Designing a Minibinder for a DksA/TraR Family Zinc Finger Protein

The target is a C4-type zinc finger protein of the DksA/TraR family, from the Terrabacteria group.

Target sequence: MFDKSYYLEKLKKAVNYHGHLCSGQAIGVKMAIYAVRLLNLGEKEDYKNLKVYVETDRCIADAIMTVTGCKVGKRRFVFLDYGKTACTFVNMDTKEAYRIYRKNRCYPPDGGDIAEFFADLKDEDLFTVQRVFVDIKPQDMPGLPLGEAVCEVCGEEVIDLRQVVKDGKVMCKNCADKSYYRVTE

Starting binder: GTIIEKVHKKGQKYLDEKGLKIKVFEQAYEKLAQFLMQKKNLTREEAYELMIEDFEEVFEELMQ

Every structure and effect reported here comes from a computed model of the interface, not from measurement.

Problem: The template, meaning the best binder so far, begins as the starting sequence. What happens with the binder swaps p.Lys23Arg, in a loop, and p.Lys31Phe, in helix 2?

Solution: The candidate is predicted to be neutral, so the template stays. Arg23 keeps the positive charge, salt bridge and backbone hydrogen bond that paired lysine with target Glu148. Phe31 trades a hydrogen bond to the backbone of target Pro142 for nonpolar contact with target Leu146, perhaps an even exchange.

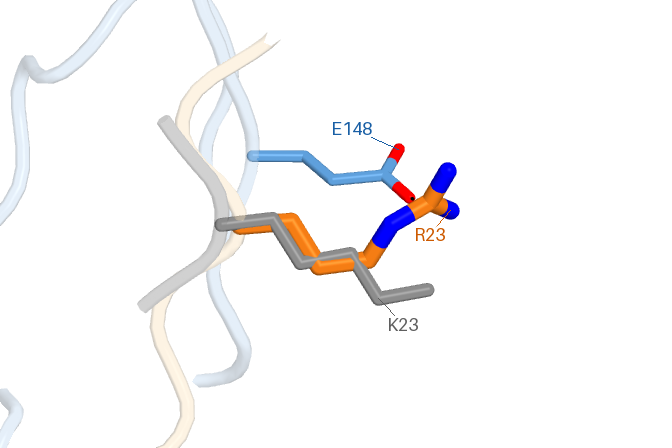
The swap p.Lys23Arg beside target Glu148, with the old side chain gray, the new one orange and target residues blue. Each close-up shows one of several predicted models, with close polar atoms joined by dashes; the discussion ignores those that don't recur across predictions.

Problem: How do p.Val24Tyr, in the loop, and p.Glu61Met, in helix 4, fare?

Solution: They are computed to be unfavorable and are dropped. Val24 only grazes target Leu146, Gly147 and Leu161, and binder Glu61 grazes target Lys137. The candidate has no reliable pose, so crowding by the larger tyrosine is only a guess.

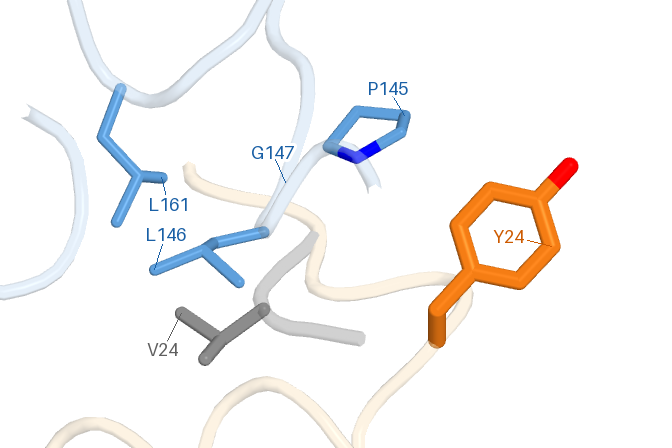
The swap p.Val24Tyr, overlaid on the template's pose, near target Pro145, Leu146, Gly147 and Leu161.

Problem: What about two tryptophans, p.Ala28Trp in helix 2 and p.Met63Trp in helix 4?

Solution: The predicted effect is neutral, and neither is kept. Trp28 retains alanine's contact with target Leu146 and reaches Leu161, while position 63 shifts from target Gln163 to Leu161. Losses elsewhere, including binder Lys23's salt bridge and binder Leu62's packing against target Gln139, may cancel the added nonpolar contact.

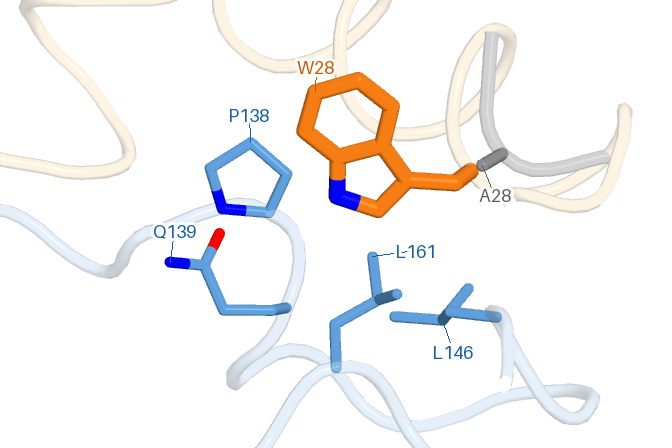
The swap p.Ala28Trp with target Pro138, Gln139, Leu146 and Leu161.

Problem: Do p.Lys21Asn, in the loop, and p.Gln27Met, in helix 2, make a difference?

Solution: They are predicted to be neutral, leaving the template unchanged. Either residue at 21 merely brushes the target. Met27 cannot make glutamine's hydrogen bond to the backbone of target Pro145 and finds no lasting contact, suggesting that this bond is dispensable here.

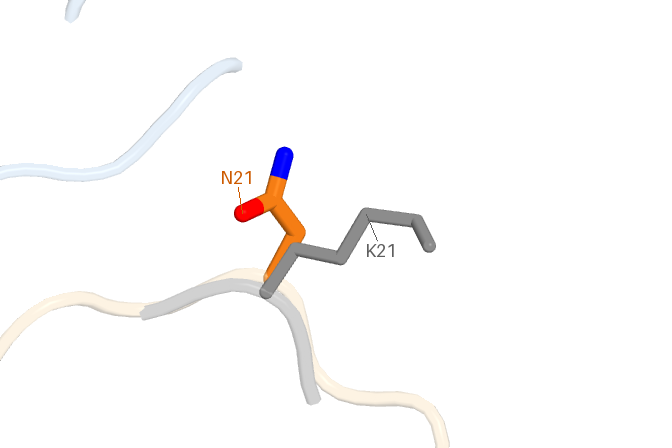
The swap p.Lys21Asn, with no target residue near enough to draw.

Problem: What follows from p.Lys21Tyr, p.Lys23Glu and p.Phe25Asp, all in the loop?

Solution: The trio is predicted to be strongly deleterious and is discarded. No dependable pose emerges. In the template, Lys21 is peripheral, Lys23 pairs with target Glu148, and Phe25 lies along target Pro145 through Glu148. The new acids plausibly repel Glu148 while the ring's packing is lost, but the swaps cannot be judged separately.

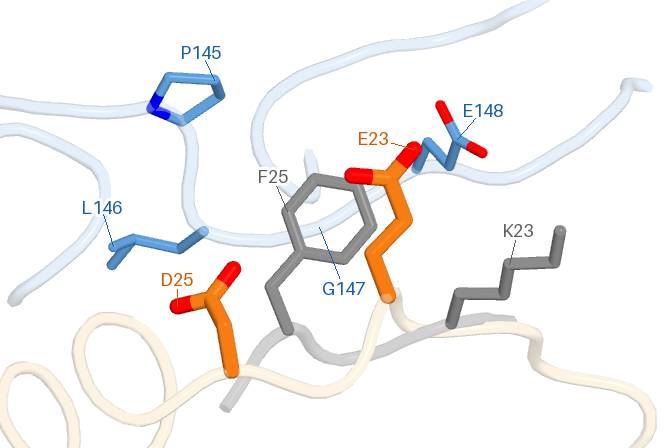
The swaps p.Phe25Asp and p.Lys23Glu, overlaid on the template's pose, with target Pro145 through Glu148.

Problem: How does the binder take p.Leu32Asp and p.Phe35Ile in helix 2, with p.Leu62Phe in helix 4?

Solution: This candidate is computed to be unfavorable and is set aside. Its placement is uncertain. All three original residues meet target Pro138, Leu32 only faintly, and Phe35 also covers target Asp135 through Lys137. Adding an acid and redistributing bulk may spoil the fit around the proline.

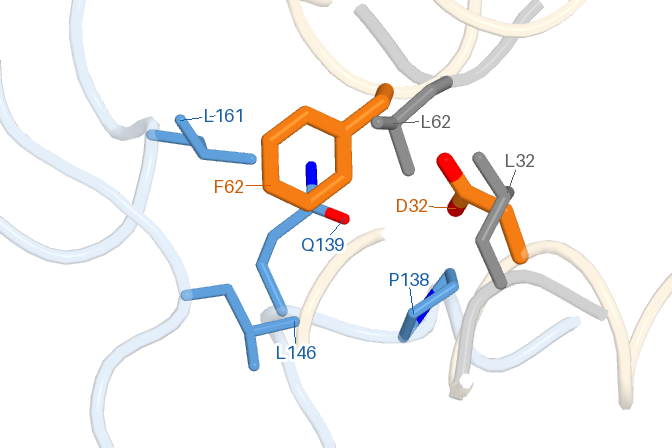
The swaps p.Leu62Phe and p.Leu32Asp, overlaid on the template's pose, with target Pro138, Gln139, Leu146 and Leu161.

Problem: What do the loop swaps p.Leu20Tyr, p.Ile22Arg and p.Lys23Arg do?

Solution: They are computed to be highly unfavorable, and the template stands. The candidate cannot be placed with confidence. Template Leu20 rests against target Val165 and Val170, and Ile22 against target Gln163 and Val170. Since Arg23 was tolerated earlier, the likelier problem is bulk or charge beside these valines.

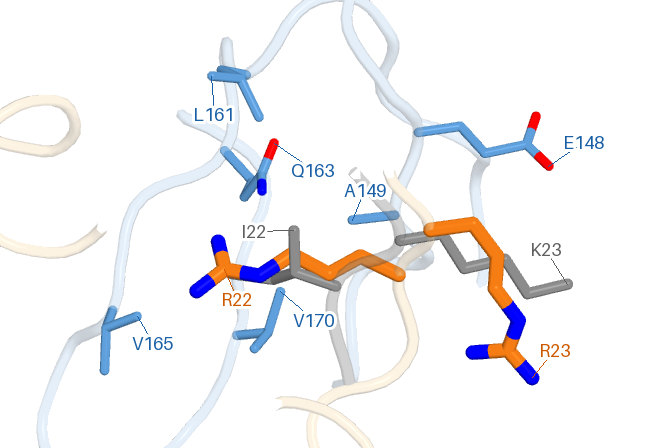
The swaps p.Ile22Arg and p.Lys23Arg with target Glu148, Ala149, Leu161, Gln163, Val165 and Val170.

Problem: What if p.Leu32Lys is paired with p.Glu61Met?

Solution: A neutral effect is predicted, so neither carries forward. Lys32, like leucine, just skims target Pro138, and Met61 skims target Gln139. Binder Gln27 gains packing while binder Phe35 loses some. Tolerance of Met61 here points to Tyr24 as the earlier pair's likely liability.

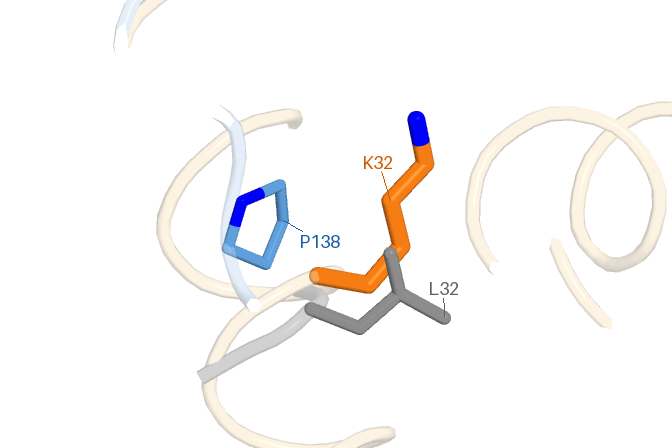
The swap p.Leu32Lys near target Pro138.

Problem: How does p.Lys23Arg fare alongside p.Leu62Met?

Solution: This pair is predicted to be neutral and is not kept. Arg23 again preserves the bonds to target Glu148. Met62 stops packing against target Gln139 but keeps its backbone hydrogen bond there and its contact with target Pro138, consistent with a conservative replacement.

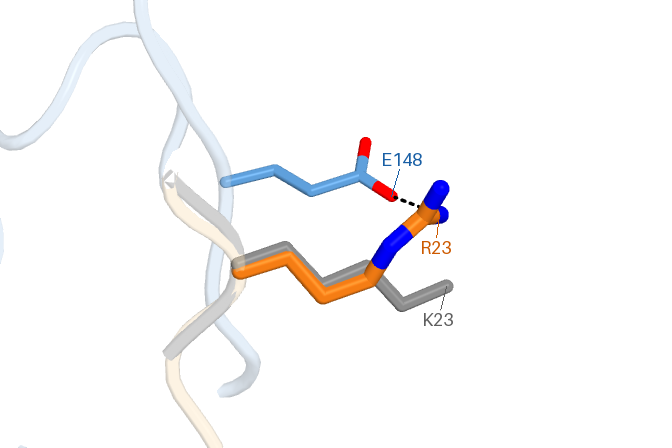
The swap p.Lys23Arg beside target Glu148.

Problem: What comes of p.Leu20Ile, p.Ile22Ser and p.Phe25Asn in the loop?

Solution: The predicted effect is strongly deleterious, and the swaps are dropped. The model gives no trustworthy pose. Ile20 remains hydrophobic, but small, polar Ser22 and Asn25 probably cannot replace the original packing against target Val170 and Pro145 through Glu148, respectively.

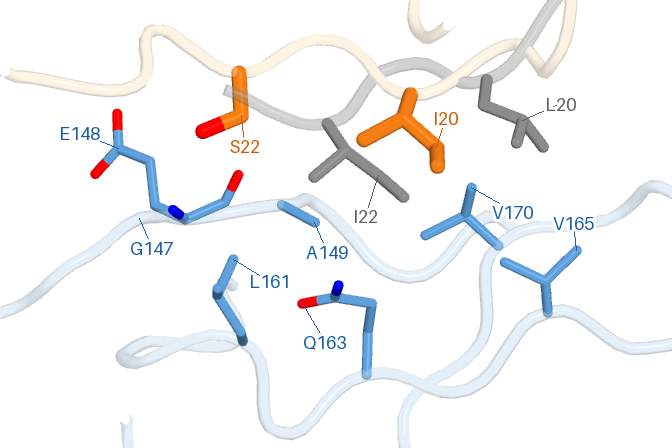
The swaps p.Ile22Ser and p.Leu20Ile, overlaid on the template's pose, near target Gln163, Val165, Val170 and their neighbors.

Problem: What is the effect of p.Phe25Tyr, p.Phe35Trp and p.Leu62Ile?

Solution: Together they are predicted to be beneficial, and this candidate becomes the template. Tyr25 keeps phenylalanine's contacts and adds a hydrogen bond to target Glu148, although binder Lys23 loses its salt bridge. Trp35 gives up target Ile136 but still covers Asp135, Lys137 and Pro138, and now hydrogen bonds to Asp135. Ile62 packs less but retains the backbone bond to target Gln139. Rings that can also donate hydrogen bonds may explain the gain, though no swap is tested alone.

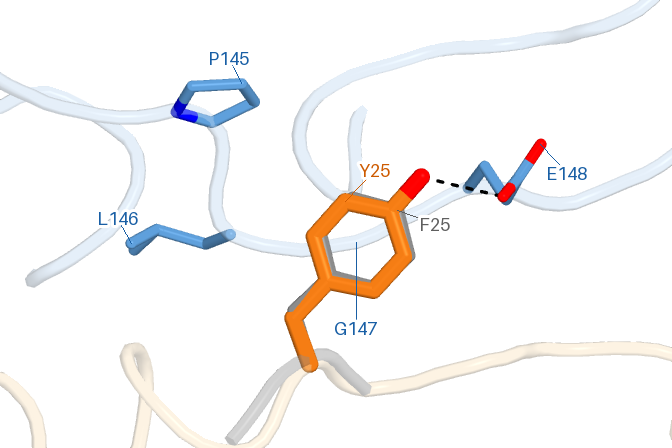
The swap p.Phe25Tyr against target Pro145 through Glu148.

Problem: On this template, what do p.Lys31Gln and p.Lys39Val in helix 2 do?

Solution: They are predicted to be neutral, and the template holds. Position 31 keeps touching target Leu146 while its hydrogen bond moves from the backbone of target Pro142 to that of Pro138. Uncharged Val39 forfeits the salt bridge to target Asp135, which therefore seems nonessential.

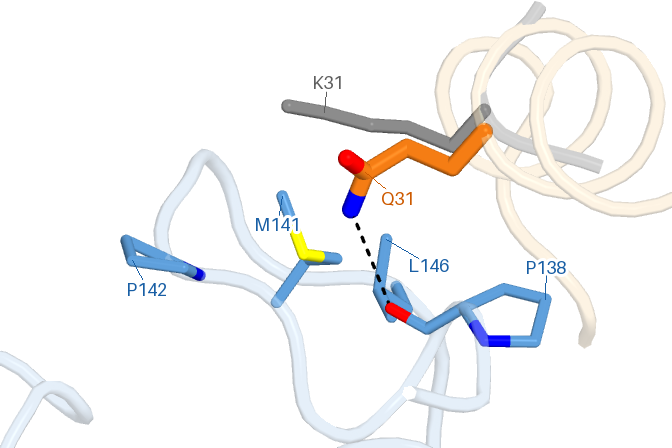
The swap p.Lys31Gln with target Pro138, Met141, Pro142 and Leu146.

Problem: How about p.Lys31Tyr and p.Gln38Trp, also in helix 2?

Solution: The pair is computed to be favorable, and both swaps join the template. Tyr31 stays against target Leu146, adds Met141 and Gly143, and hydrogen bonds to the backbone of Leu144 instead of Pro142. Trp38 lies against target Lys95, as glutamine did. Tyrosine may help by combining a ring with a hydrogen bond, each offered separately by Phe31 and Gln31, but Trp38 could also contribute.

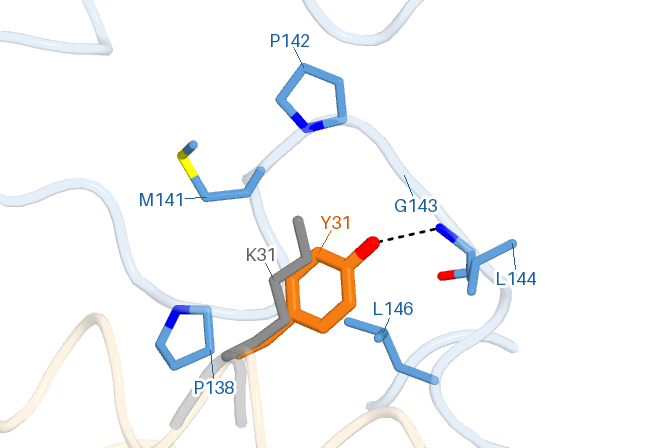
The swap p.Lys31Tyr with target Pro138, Met141 through Leu144, and Leu146.

Problem: What happens with p.Tyr25Lys and p.Gln27Lys?

Solution: They are predicted to be strongly deleterious and are not adopted. Lys25 holds on to target Leu146, backbone bond included, but loses Pro145, Gly147 and Glu148. Lys27 leaves target Leu144 and Pro145 for Leu146, and binder Tyr31 loses its hydrogen bond. Because Met27 was tolerated, the missing ring is the main suspect, though the charge at 27 may matter too.

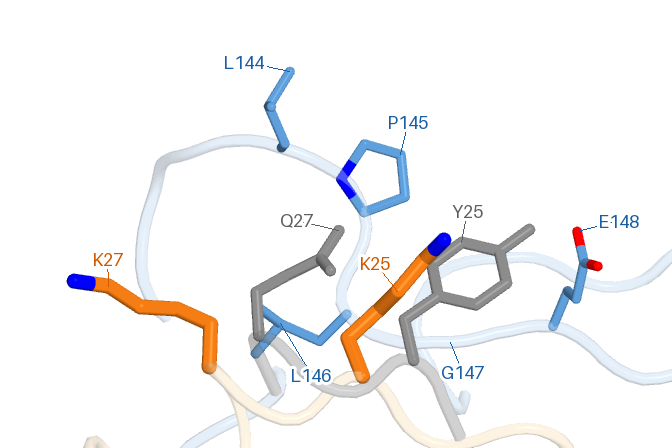
The swaps p.Tyr25Lys and p.Gln27Lys along target Leu144 through Glu148.

Problem: What do p.Leu32Met and p.Met63His bring?

Solution: The computed effect is favorable, and both enter the template. Met32 rests on target Pro138, as leucine does in the preceding template. Where Met63 only packed against target Gln163, His63 hydrogen bonds to it and to the backbone of target Leu161. Binder Trp38 also gains contact with target Val90 and Met92 and a backbone bond to Lys95. Histidine's polar ring may suit this site, but the credit cannot be divided.

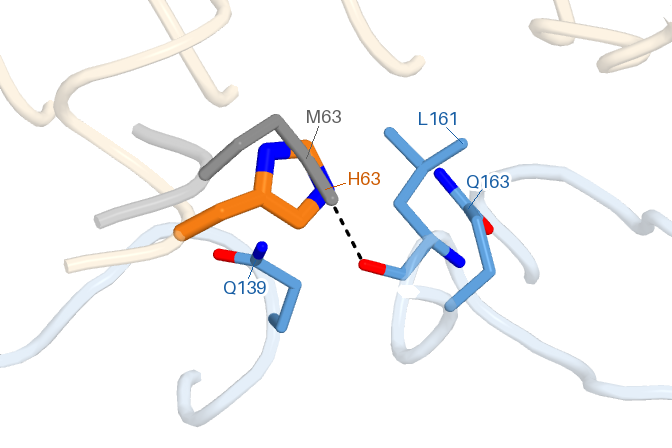
The swap p.Met63His with target Gln139, Leu161 and Gln163.

This last template is the best design overall, with a confidently modelled interface predicted to be far better than the starting one. It carries p.Phe25Tyr, p.Lys31Tyr, p.Leu32Met, p.Phe35Trp, p.Gln38Trp, p.Leu62Ile and p.Met63His.

Final binder: GTIIEKVHKKGQKYLDEKGLKIKVYEQAYEYMAQWLMWKKNLTREEAYELMIEDFEEVFEEIHQ

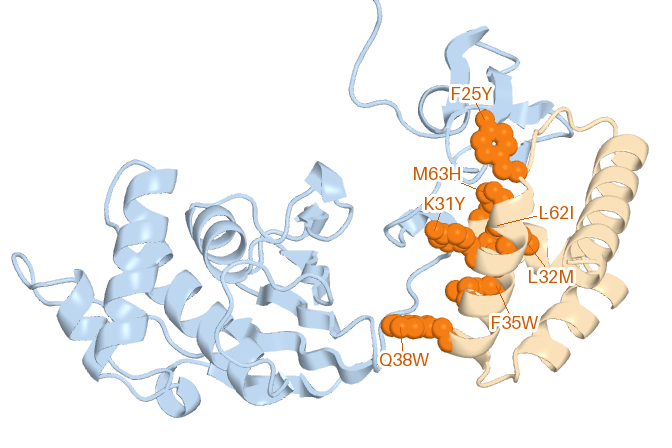
The final complex, with the target pale blue, the binder pale orange and the changed side chains as orange spheres.

The predictions favor aliphatic side chains at binder positions 20 and 22 against target Val170 and its neighbors, and an aromatic ring at 25 along target Pro145 through Glu148, with backbone hydrogen bonds from 23 and 25. In helix 2 they favor rings that can hydrogen bond: Tyr31 by target Leu144, Trp35 by target Asp135, and Trp38 across target Val90, Met92 and Lys95. Near the binder's end, they favor an aliphatic residue at 62 beside target Pro138 and histidine at 63 beside target Gln163.

Drawn from combined swaps, the predictions also argue against replacing the ring at 25 with a polar or charged chain, placing polar residues at 22, enlarging 20 or 24 to tyrosine, and putting acids at 23 or 32. Individual salt bridges appear to matter less than packing joined with hydrogen bonds.